# Editing a nanobody against a winged helix-turn-helix regulator

The target was a winged helix-turn-helix transcriptional regulator from Nocardioides, possibly a single domain of it.

Target sequence: MIKVQNISLDPDTRRAWKGQDEVALSRKEFDLVHALITRAGDIVTRDELMRDVWHTSFWTSSKTIDVHLGWVRRKLGDDSRRPHLITTIRGKGLRFEKSEPAA

Starting nanobody: QVQLQESGGGLVQAGGSLRLSCVASGRSLSDNIMVWFRQAPGKERKFVAAIIGGDTEYAESVKGRFTISRDNAKNTVHLQMNSLKPEDTAVYYCHSLSDYSDDQYWGKGTQVTVSS

Co-folded model of the target and the binder:
Amino acid sequence: MIKVQNISLDPDTRRAWKGQDEVALSRKEFDLVHALITRAGDIVTRDELMRDVWHTSFWTSSKTIDVHLGWVRRKLGDDSRRPHLITTIRGKGLRFEKSEPAA
Amino acid sequence: QVQLQESGGGLVQAGGSLRLSCVASGRSLSDNIMVWFRQAPGKERKFVAAIIGGDTEYAESVKGRFTISRDNAKNTVHLQMNSLKPEDTAVYYCHSLSDYSDDQYWGKGTQVTVSS
């Protein structure tokens, strides 16, 4: 069980929770969150995400990542305009925040 | 398993148009990422266009000329290629990435040749 903020993941069962409420993630959505949350506080590059989640090294699709990020944010209650869980670091990648950022 | 079959390639003069189709069999791919790649002789396979849910992405070299679309009822993805250039000459491959497994599928390709 991995827990950061109010998000919990169980990699063995591939189940996820927001607080006490279980959240249904697709396989790729789970893998995206898992790749980020295991490295919470660190920037994970888009190339790393394409390799780790989509298992490809010969192209990087920013749209693939951004579409899935949008779905994940909606399911986890993260605001895409002012996110508290997953921050886009322009030109570098994505970061799962260890704690809710200051308002 | 899933099989992908491309069609619609051929010989066309520069400035012309072609419409490629990729038909999937076995399983519905409406939730998959569908991608077109191309490979010119002696070159590496390169990204052309992708459709991800309701969004699209294009290589810079084809923006404004190519359009990817999906017909879920026919389990088919299309690539409309307009204003074709000799540089577009390649074998075009359809590729599928699942949201529900690590499965990936490639078609066998269709030749596009653009003469000047």

Residues are numbered sequentially along each chain, not by an antibody scheme. All structures and effects on binding were computed, not measured.

In the starting model, binder Val35, Phe37, Phe47 and Ala50 surrounded target Trp59, while binder Phe37 and Trp106 met target Phe58. Binder Ile33, Ile52 and Asp55 lay along the target helix bearing Lys63, Thr64, Val67 and His68, and binder Glu57 hydrogen-bonded to target Ser61. The binder's CDR3 loop made polar contacts with target Arg27, Lys28, Trp54, His55 and His68.

Each variant carried two binder edits and was compared with the parent sequence, the best design up to that point.

## I52N and T56E

Carrying I52N and T56E, the binder was predicted to attach far less firmly. Binder Ile52 had packed against target Lys63, Thr64 and Val67, while binder Thr56 only grazed that lysine. The variant could not be placed reliably, perhaps because asparagine is a poor substitute for a hydrophobic contact.

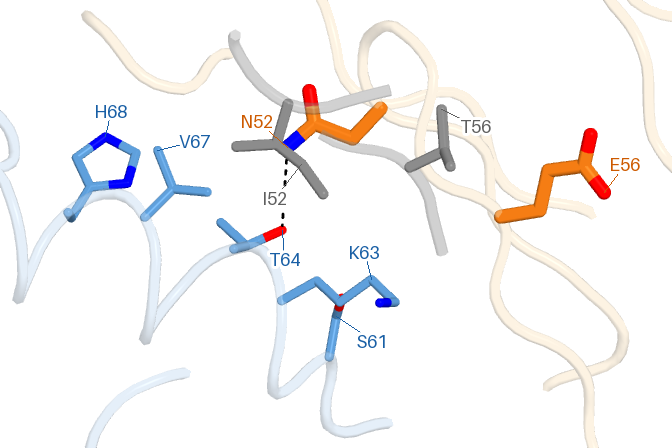
I52N and T56E near target Lys63, Thr64 and Val67, with old side chains gray, new ones orange and target residues blue. The close-ups each come from a single predicted structure, whose polar contacts are dashed; the text follows the consensus of the predictions, so the two can differ.

## S98N and D99E

The S98N/D99E variant showed poorer predicted binding. Binder Asp99 had made backbone hydrogen bonds with target Arg27 and Lys28 and also engaged target His68. Glu99, one carbon longer, kept only the histidine contacts, and Asn98 found no stable partner. Binder Gln104 also lost its bond to target His55, suggesting that the loop had shifted.

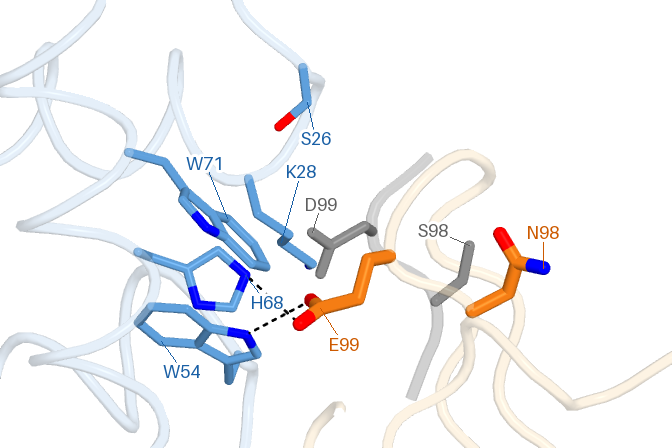
D99E and S98N with target Lys28, Trp54 and His68.

## I52R and L97F

Engineered into the parent sequence, I52R and L97F greatly loosened modelled binding. No dependable pose emerged. Arginine put a positive charge where isoleucine had packed beside target Lys63, a plausible source of repulsion. Phenylalanine also added bulk where binder Leu97 had brushed target Trp54 and Trp59.

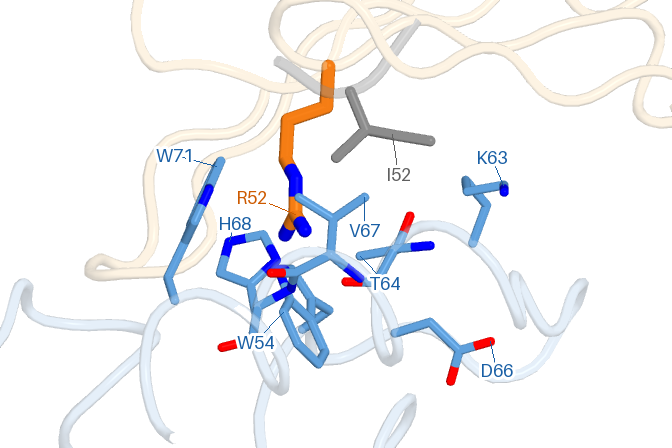
I52R laid onto the earlier pose, near target Lys63, Thr64 and Val67.

## T56S and D102K

With T56S and D102K, the binder was expected to bind more weakly than the parent sequence. Binder Asp102 had formed salt bridges with target Arg27 and Lys28 and a hydrogen bond with target His55. Lys102 kept only packing on the histidine and brought like charge near the arginine. Binder position 56 remained marginal, so charge reversal was the likelier cause.

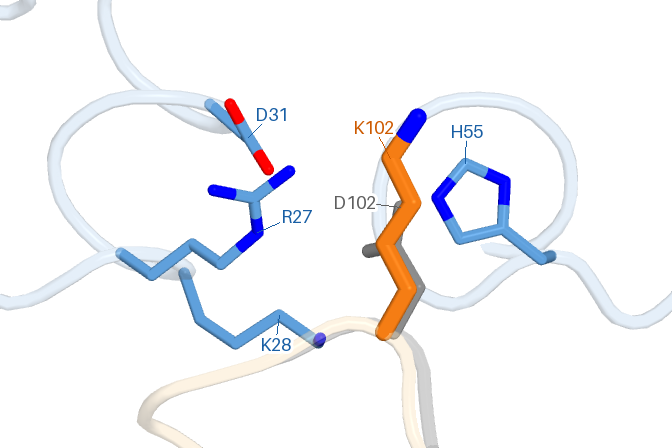
D102K with target Arg27, Lys28, Asp31 and His55.

## D55T and D99Y

Binding-wise, the D55T/D99Y variant was severely impaired in the prediction. Binder Thr55 gave up most of the aspartate's packing on target Lys63 and Val67. Tyr99 lay against target His68 and Trp71 but lost the hydrogen bonds Asp99 had made. A new backbone bond from binder Thr56 to target Lys63 apparently could not compensate.

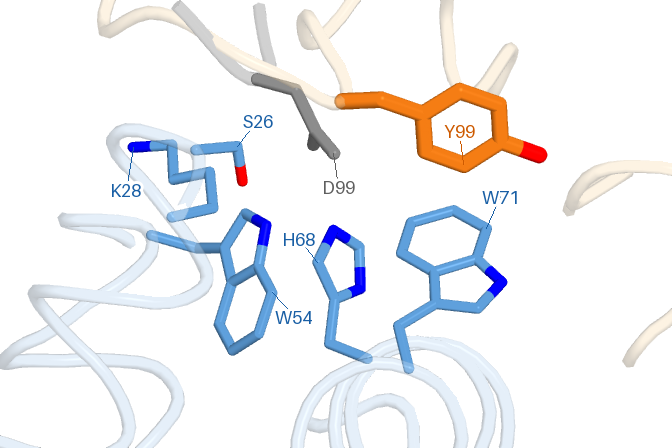
D99Y with target Lys28, His68 and Trp71.

## S98W and D102W

The computed outcome of S98W and D102W was a large loss of binding. The variant's position on the target was uncertain. Two small residues near target Lys28 had become bulky rings, which may have crowded the loop, and tryptophan could not replace the salt bridges of binder Asp102.

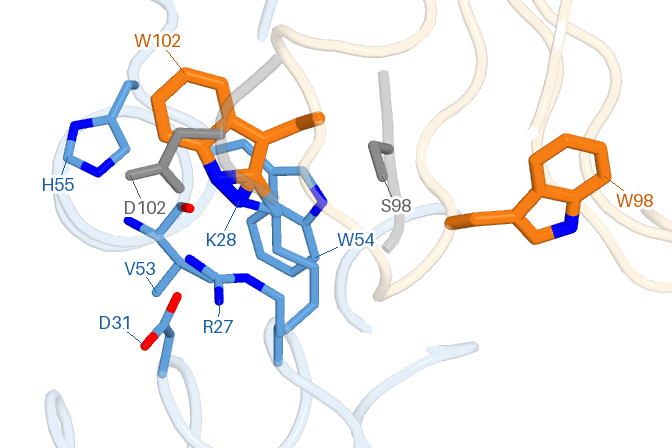
D102W and S98W with target Arg27, Lys28 and His55.

## H95L and Y100N

Carrying H95L and Y100N, the binder was predicted to attach more firmly. Binder His95 had made no lasting contact, whereas Leu95 packed on target Phe58, a natural partner for a hydrophobic side chain. Binder position 100 only skimmed target Arg27 before and after. The leucine offered the clearer explanation, though it was not tested alone. This variant became the parent sequence.

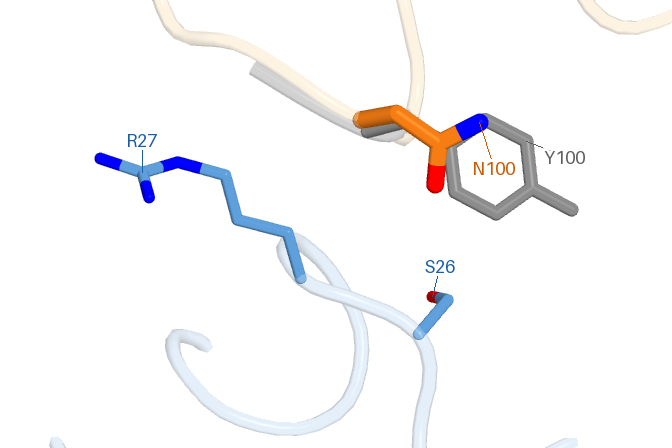
Y100N beside target Ser26 and Arg27.

## I33L and D102W

The I33L/D102W variant showed much poorer predicted binding. It yielded no trustworthy pose. Binder Ile33 had packed on target Thr64, and leucine's different branching may have fitted less well. Tryptophan at 102 again removed the charge that paired with target Arg27 and Lys28.

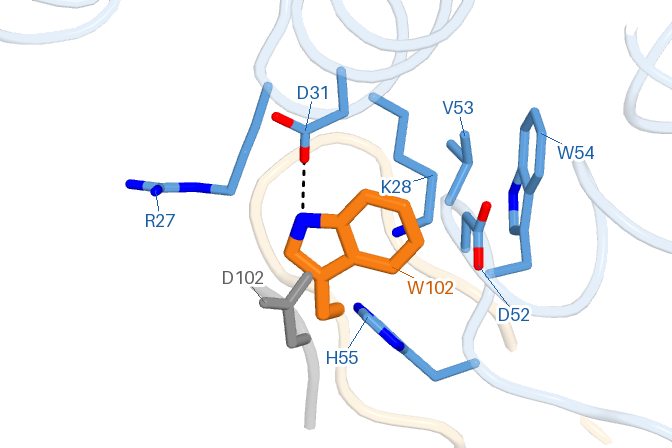
D102W among target Arg27, Lys28, Trp54 and His55.

## I52F and D102T

Introduced into the parent sequence, I52F and D102T sharply loosened modelled binding. The complex could not be modelled with confidence. Phenylalanine may have been too broad for the spot by target Thr64 and Val67, while threonine, though close to aspartate in size, could form no salt bridge.

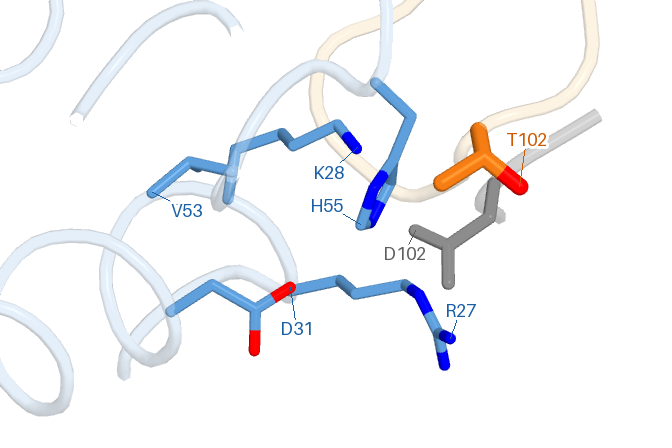
D102T with target Arg27, Lys28 and His55.

## S101P and D102G

With S101P and D102G, the binder was expected to bind far more weakly than the parent sequence. No clear binding arrangement was found. Binder Ser101 had hydrogen-bonded to target Lys28 through its backbone, which proline would constrain, and glycine removed the neighbouring acidic side chain entirely.

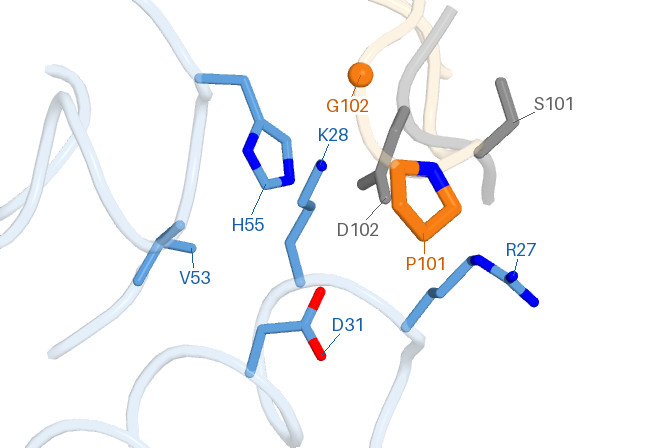
D102G and S101P with target Arg27, Lys28 and His55.

## D99H and S101Y

Binding-wise, the D99H/S101Y variant was heavily impaired in the model. Its placement was unreliable. Both original binder residues had made backbone bonds to target Lys28, and Asp99 had also bonded to target His68. Two rings may have been difficult to accommodate in that stretch of loop.

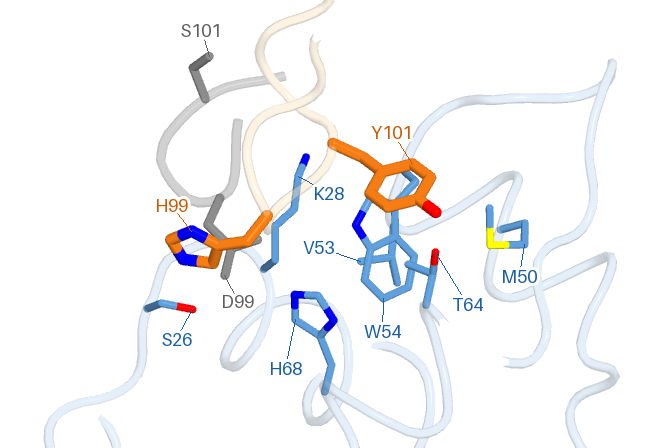
D99H and S101Y laid onto the earlier pose, near target Lys28 and His68.

## D102Q and Q104F

The predicted outcome of D102Q and Q104F was a loss of binding. Neutral Gln102 still packed on target His55 but lost the aspartate's salt bridges and hydrogen bond. Phe104 traded a bond to that histidine's backbone for packing on target Phe58, and binder Leu97 gained contact with target Trp59. The lost polar interactions seemingly outweighed the added packing.

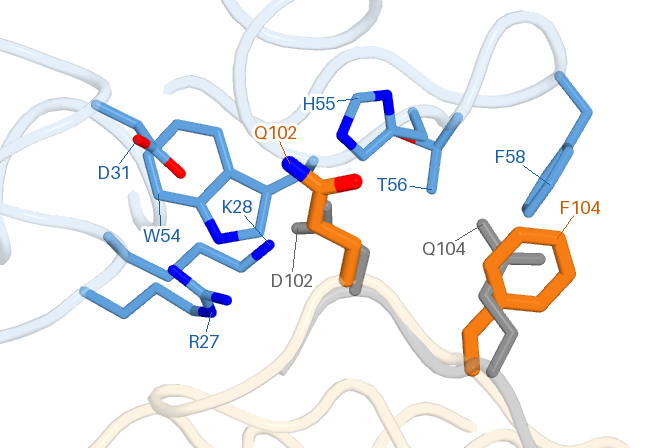
D102Q and Q104F with target Arg27, Lys28, His55 and Phe58.

## I52W and S101H

Carrying I52W and S101H, the binder was predicted to attach much less firmly. No convincing pose was obtained. Tryptophan was far larger than the isoleucine that had fitted against target Lys63, Thr64 and Val67, and histidine may have disturbed the backbone bond to target Lys28.

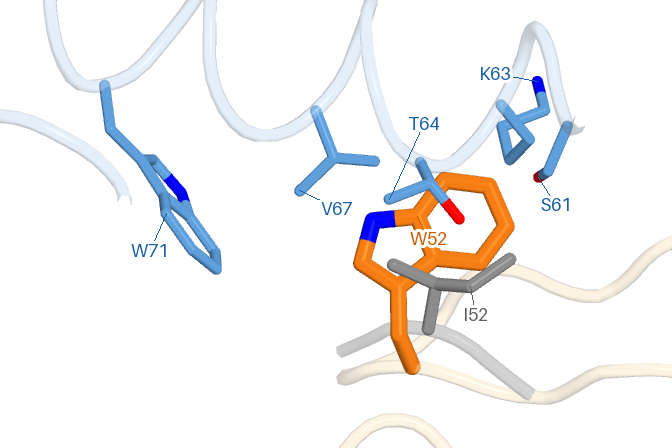
I52W laid onto the earlier pose, near target Lys63, Thr64 and Val67.

## S98A and Q104L

The S98A/Q104L variant showed better predicted binding. Leu104 exchanged glutamine's bond to the target His55 backbone for packing on target Thr56 and Phe58, and binder Leu97 settled against target Trp59. Ala98, like serine, hardly reached target Lys28. Binder Asp99 lost its Lys28 contacts and its hydrogen bond to His68 on the target, so the broader hydrophobic contact may have more than repaid that cost. Both edits entered the parent sequence.

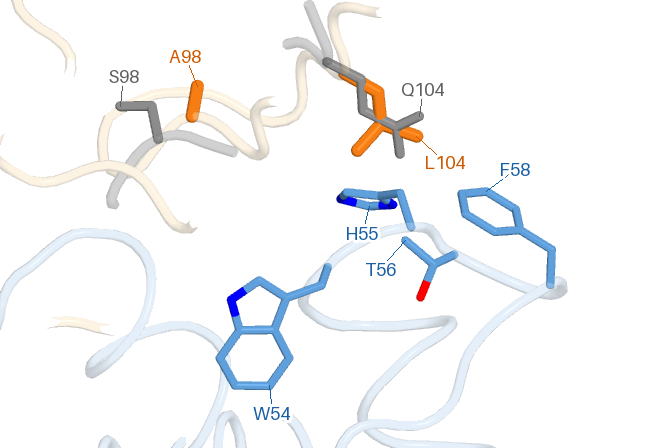
Q104L and S98A with target His55, Thr56 and Phe58.

## L97F and N100Y

Engineered into the parent sequence, L97F and N100Y loosened modelled binding. Phe97 touched the same target residues as leucine (Trp54, Thr56 and Trp59), and the restored Tyr100 remained peripheral. Binder Leu104 lost contact with target Thr56, possibly nudged by the ring, but the contacts explained little else.

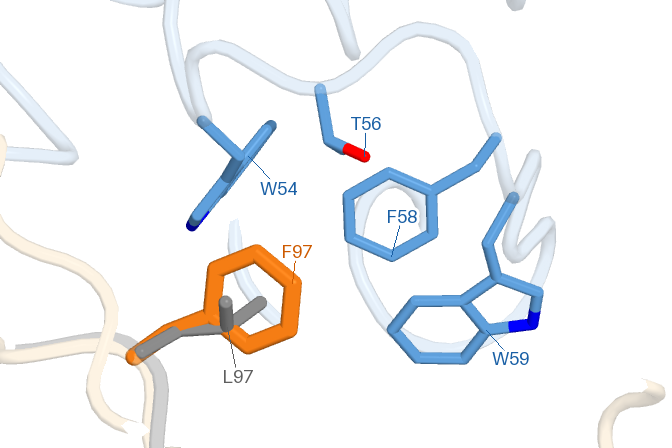
L97F with target Trp54, Thr56 and Trp59.

## L97I and A98G

With L97I and A98G, the binder was expected to bind more weakly than the parent sequence. Ile97 kept contact with target Trp59 but lost target Trp54 and Thr56, suggesting that leucine's shape mattered. Gly98 remained marginal and may have made the loop more flexible. Binder Asp99 gained bonds to target Ser26 and Lys28, without rescuing the variant.

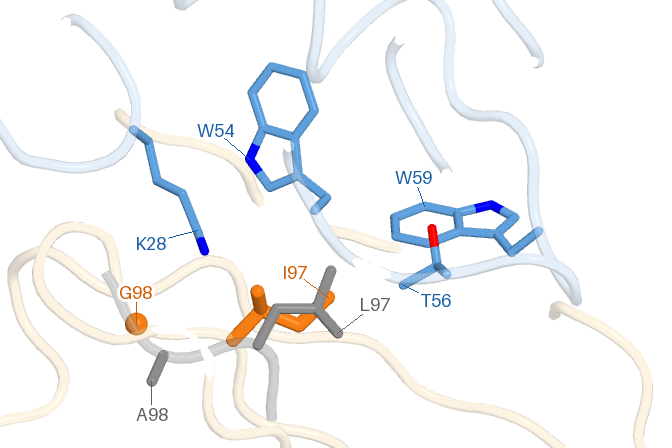
L97I and A98G with target Lys28, Trp54, Thr56 and Trp59.

## I52L and G53L

Binding-wise, the I52L/G53L variant was greatly impaired in the prediction. Its pose was uncertain. Leucine at 52 preserved hydrophobicity but changed the shape presented to target Lys63, Thr64 and Val67. Binder Gly53 had no regular target contact, though its backbone freedom may have helped CDR2 turn.

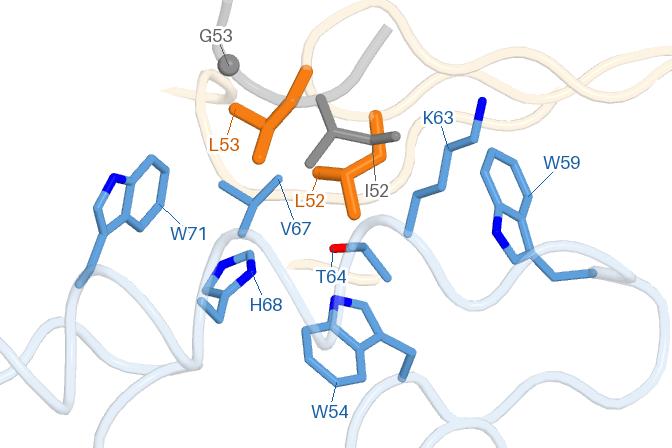
I52L and G53L with target Lys63, Thr64 and Val67.

## L95Y and L104R

The computed outcome of L95Y and L104R was a loss of binding. Tyr95 still packed on target Phe58 and added a hydrogen bond to target Thr56. Arg104 left those two residues to pack on target His55 and bond to its backbone, while binder Leu97 lost target Trp59. Binder Asp99 regained contacts with target Lys28 and His68, but these polar gains apparently did not replace the hydrophobic packing.

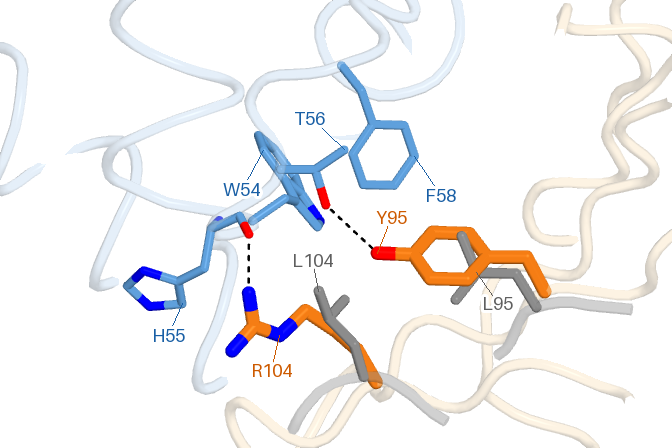
L104R and L95Y with target His55, Thr56 and Phe58.

## The final design

The best design carried H95L, S98A, Y100N and Q104L. It was predicted to bind far better than the starting nanobody, with moderate confidence in the modelled interface.

Final sequence: QVQLQESGGGLVQAGGSLRLSCVASGRSLSDNIMVWFRQAPGKERKFVAAIIGGDTEYAESVKGRFTISRDNAKNTVHLQMNSLKPEDTAVYYCLSLADNSDDLYWGKGTQVTVSS

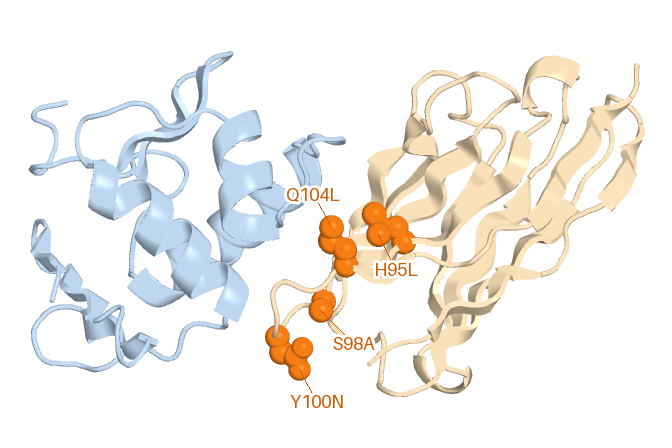
The final complex, with the target pale blue, the binder pale orange and the changed side chains as orange spheres.

## What this target wants

The predictions favored hydrophobic coverage of target Trp54, Thr56, Phe58 and Trp59. Binder Val35, Phe37, Phe47, Ala50 and Trp106 supplied the base, and leucines at 95, 97 and 104 extended it. Variants with extra hydrogen bonds but less of this packing fared worse.

Along the target helix, the models favored keeping binder Ile33, Ile52 and Asp55, while binder Glu57, never edited, bonded to target Ser61. At target Arg27 and Lys28, they favored the negative charge of binder Asp102, with small residues at 98 and 101. Variants replacing binder Asp99 also lost ground, although it made no steady contact in the final design.

The predictions argued against removing or reversing the charge at binder position 102, replacing Ile52 or Leu97, and placing bulky rings at 98, 99 or 101. Because edits always came in pairs, each of these preferences remains an inference.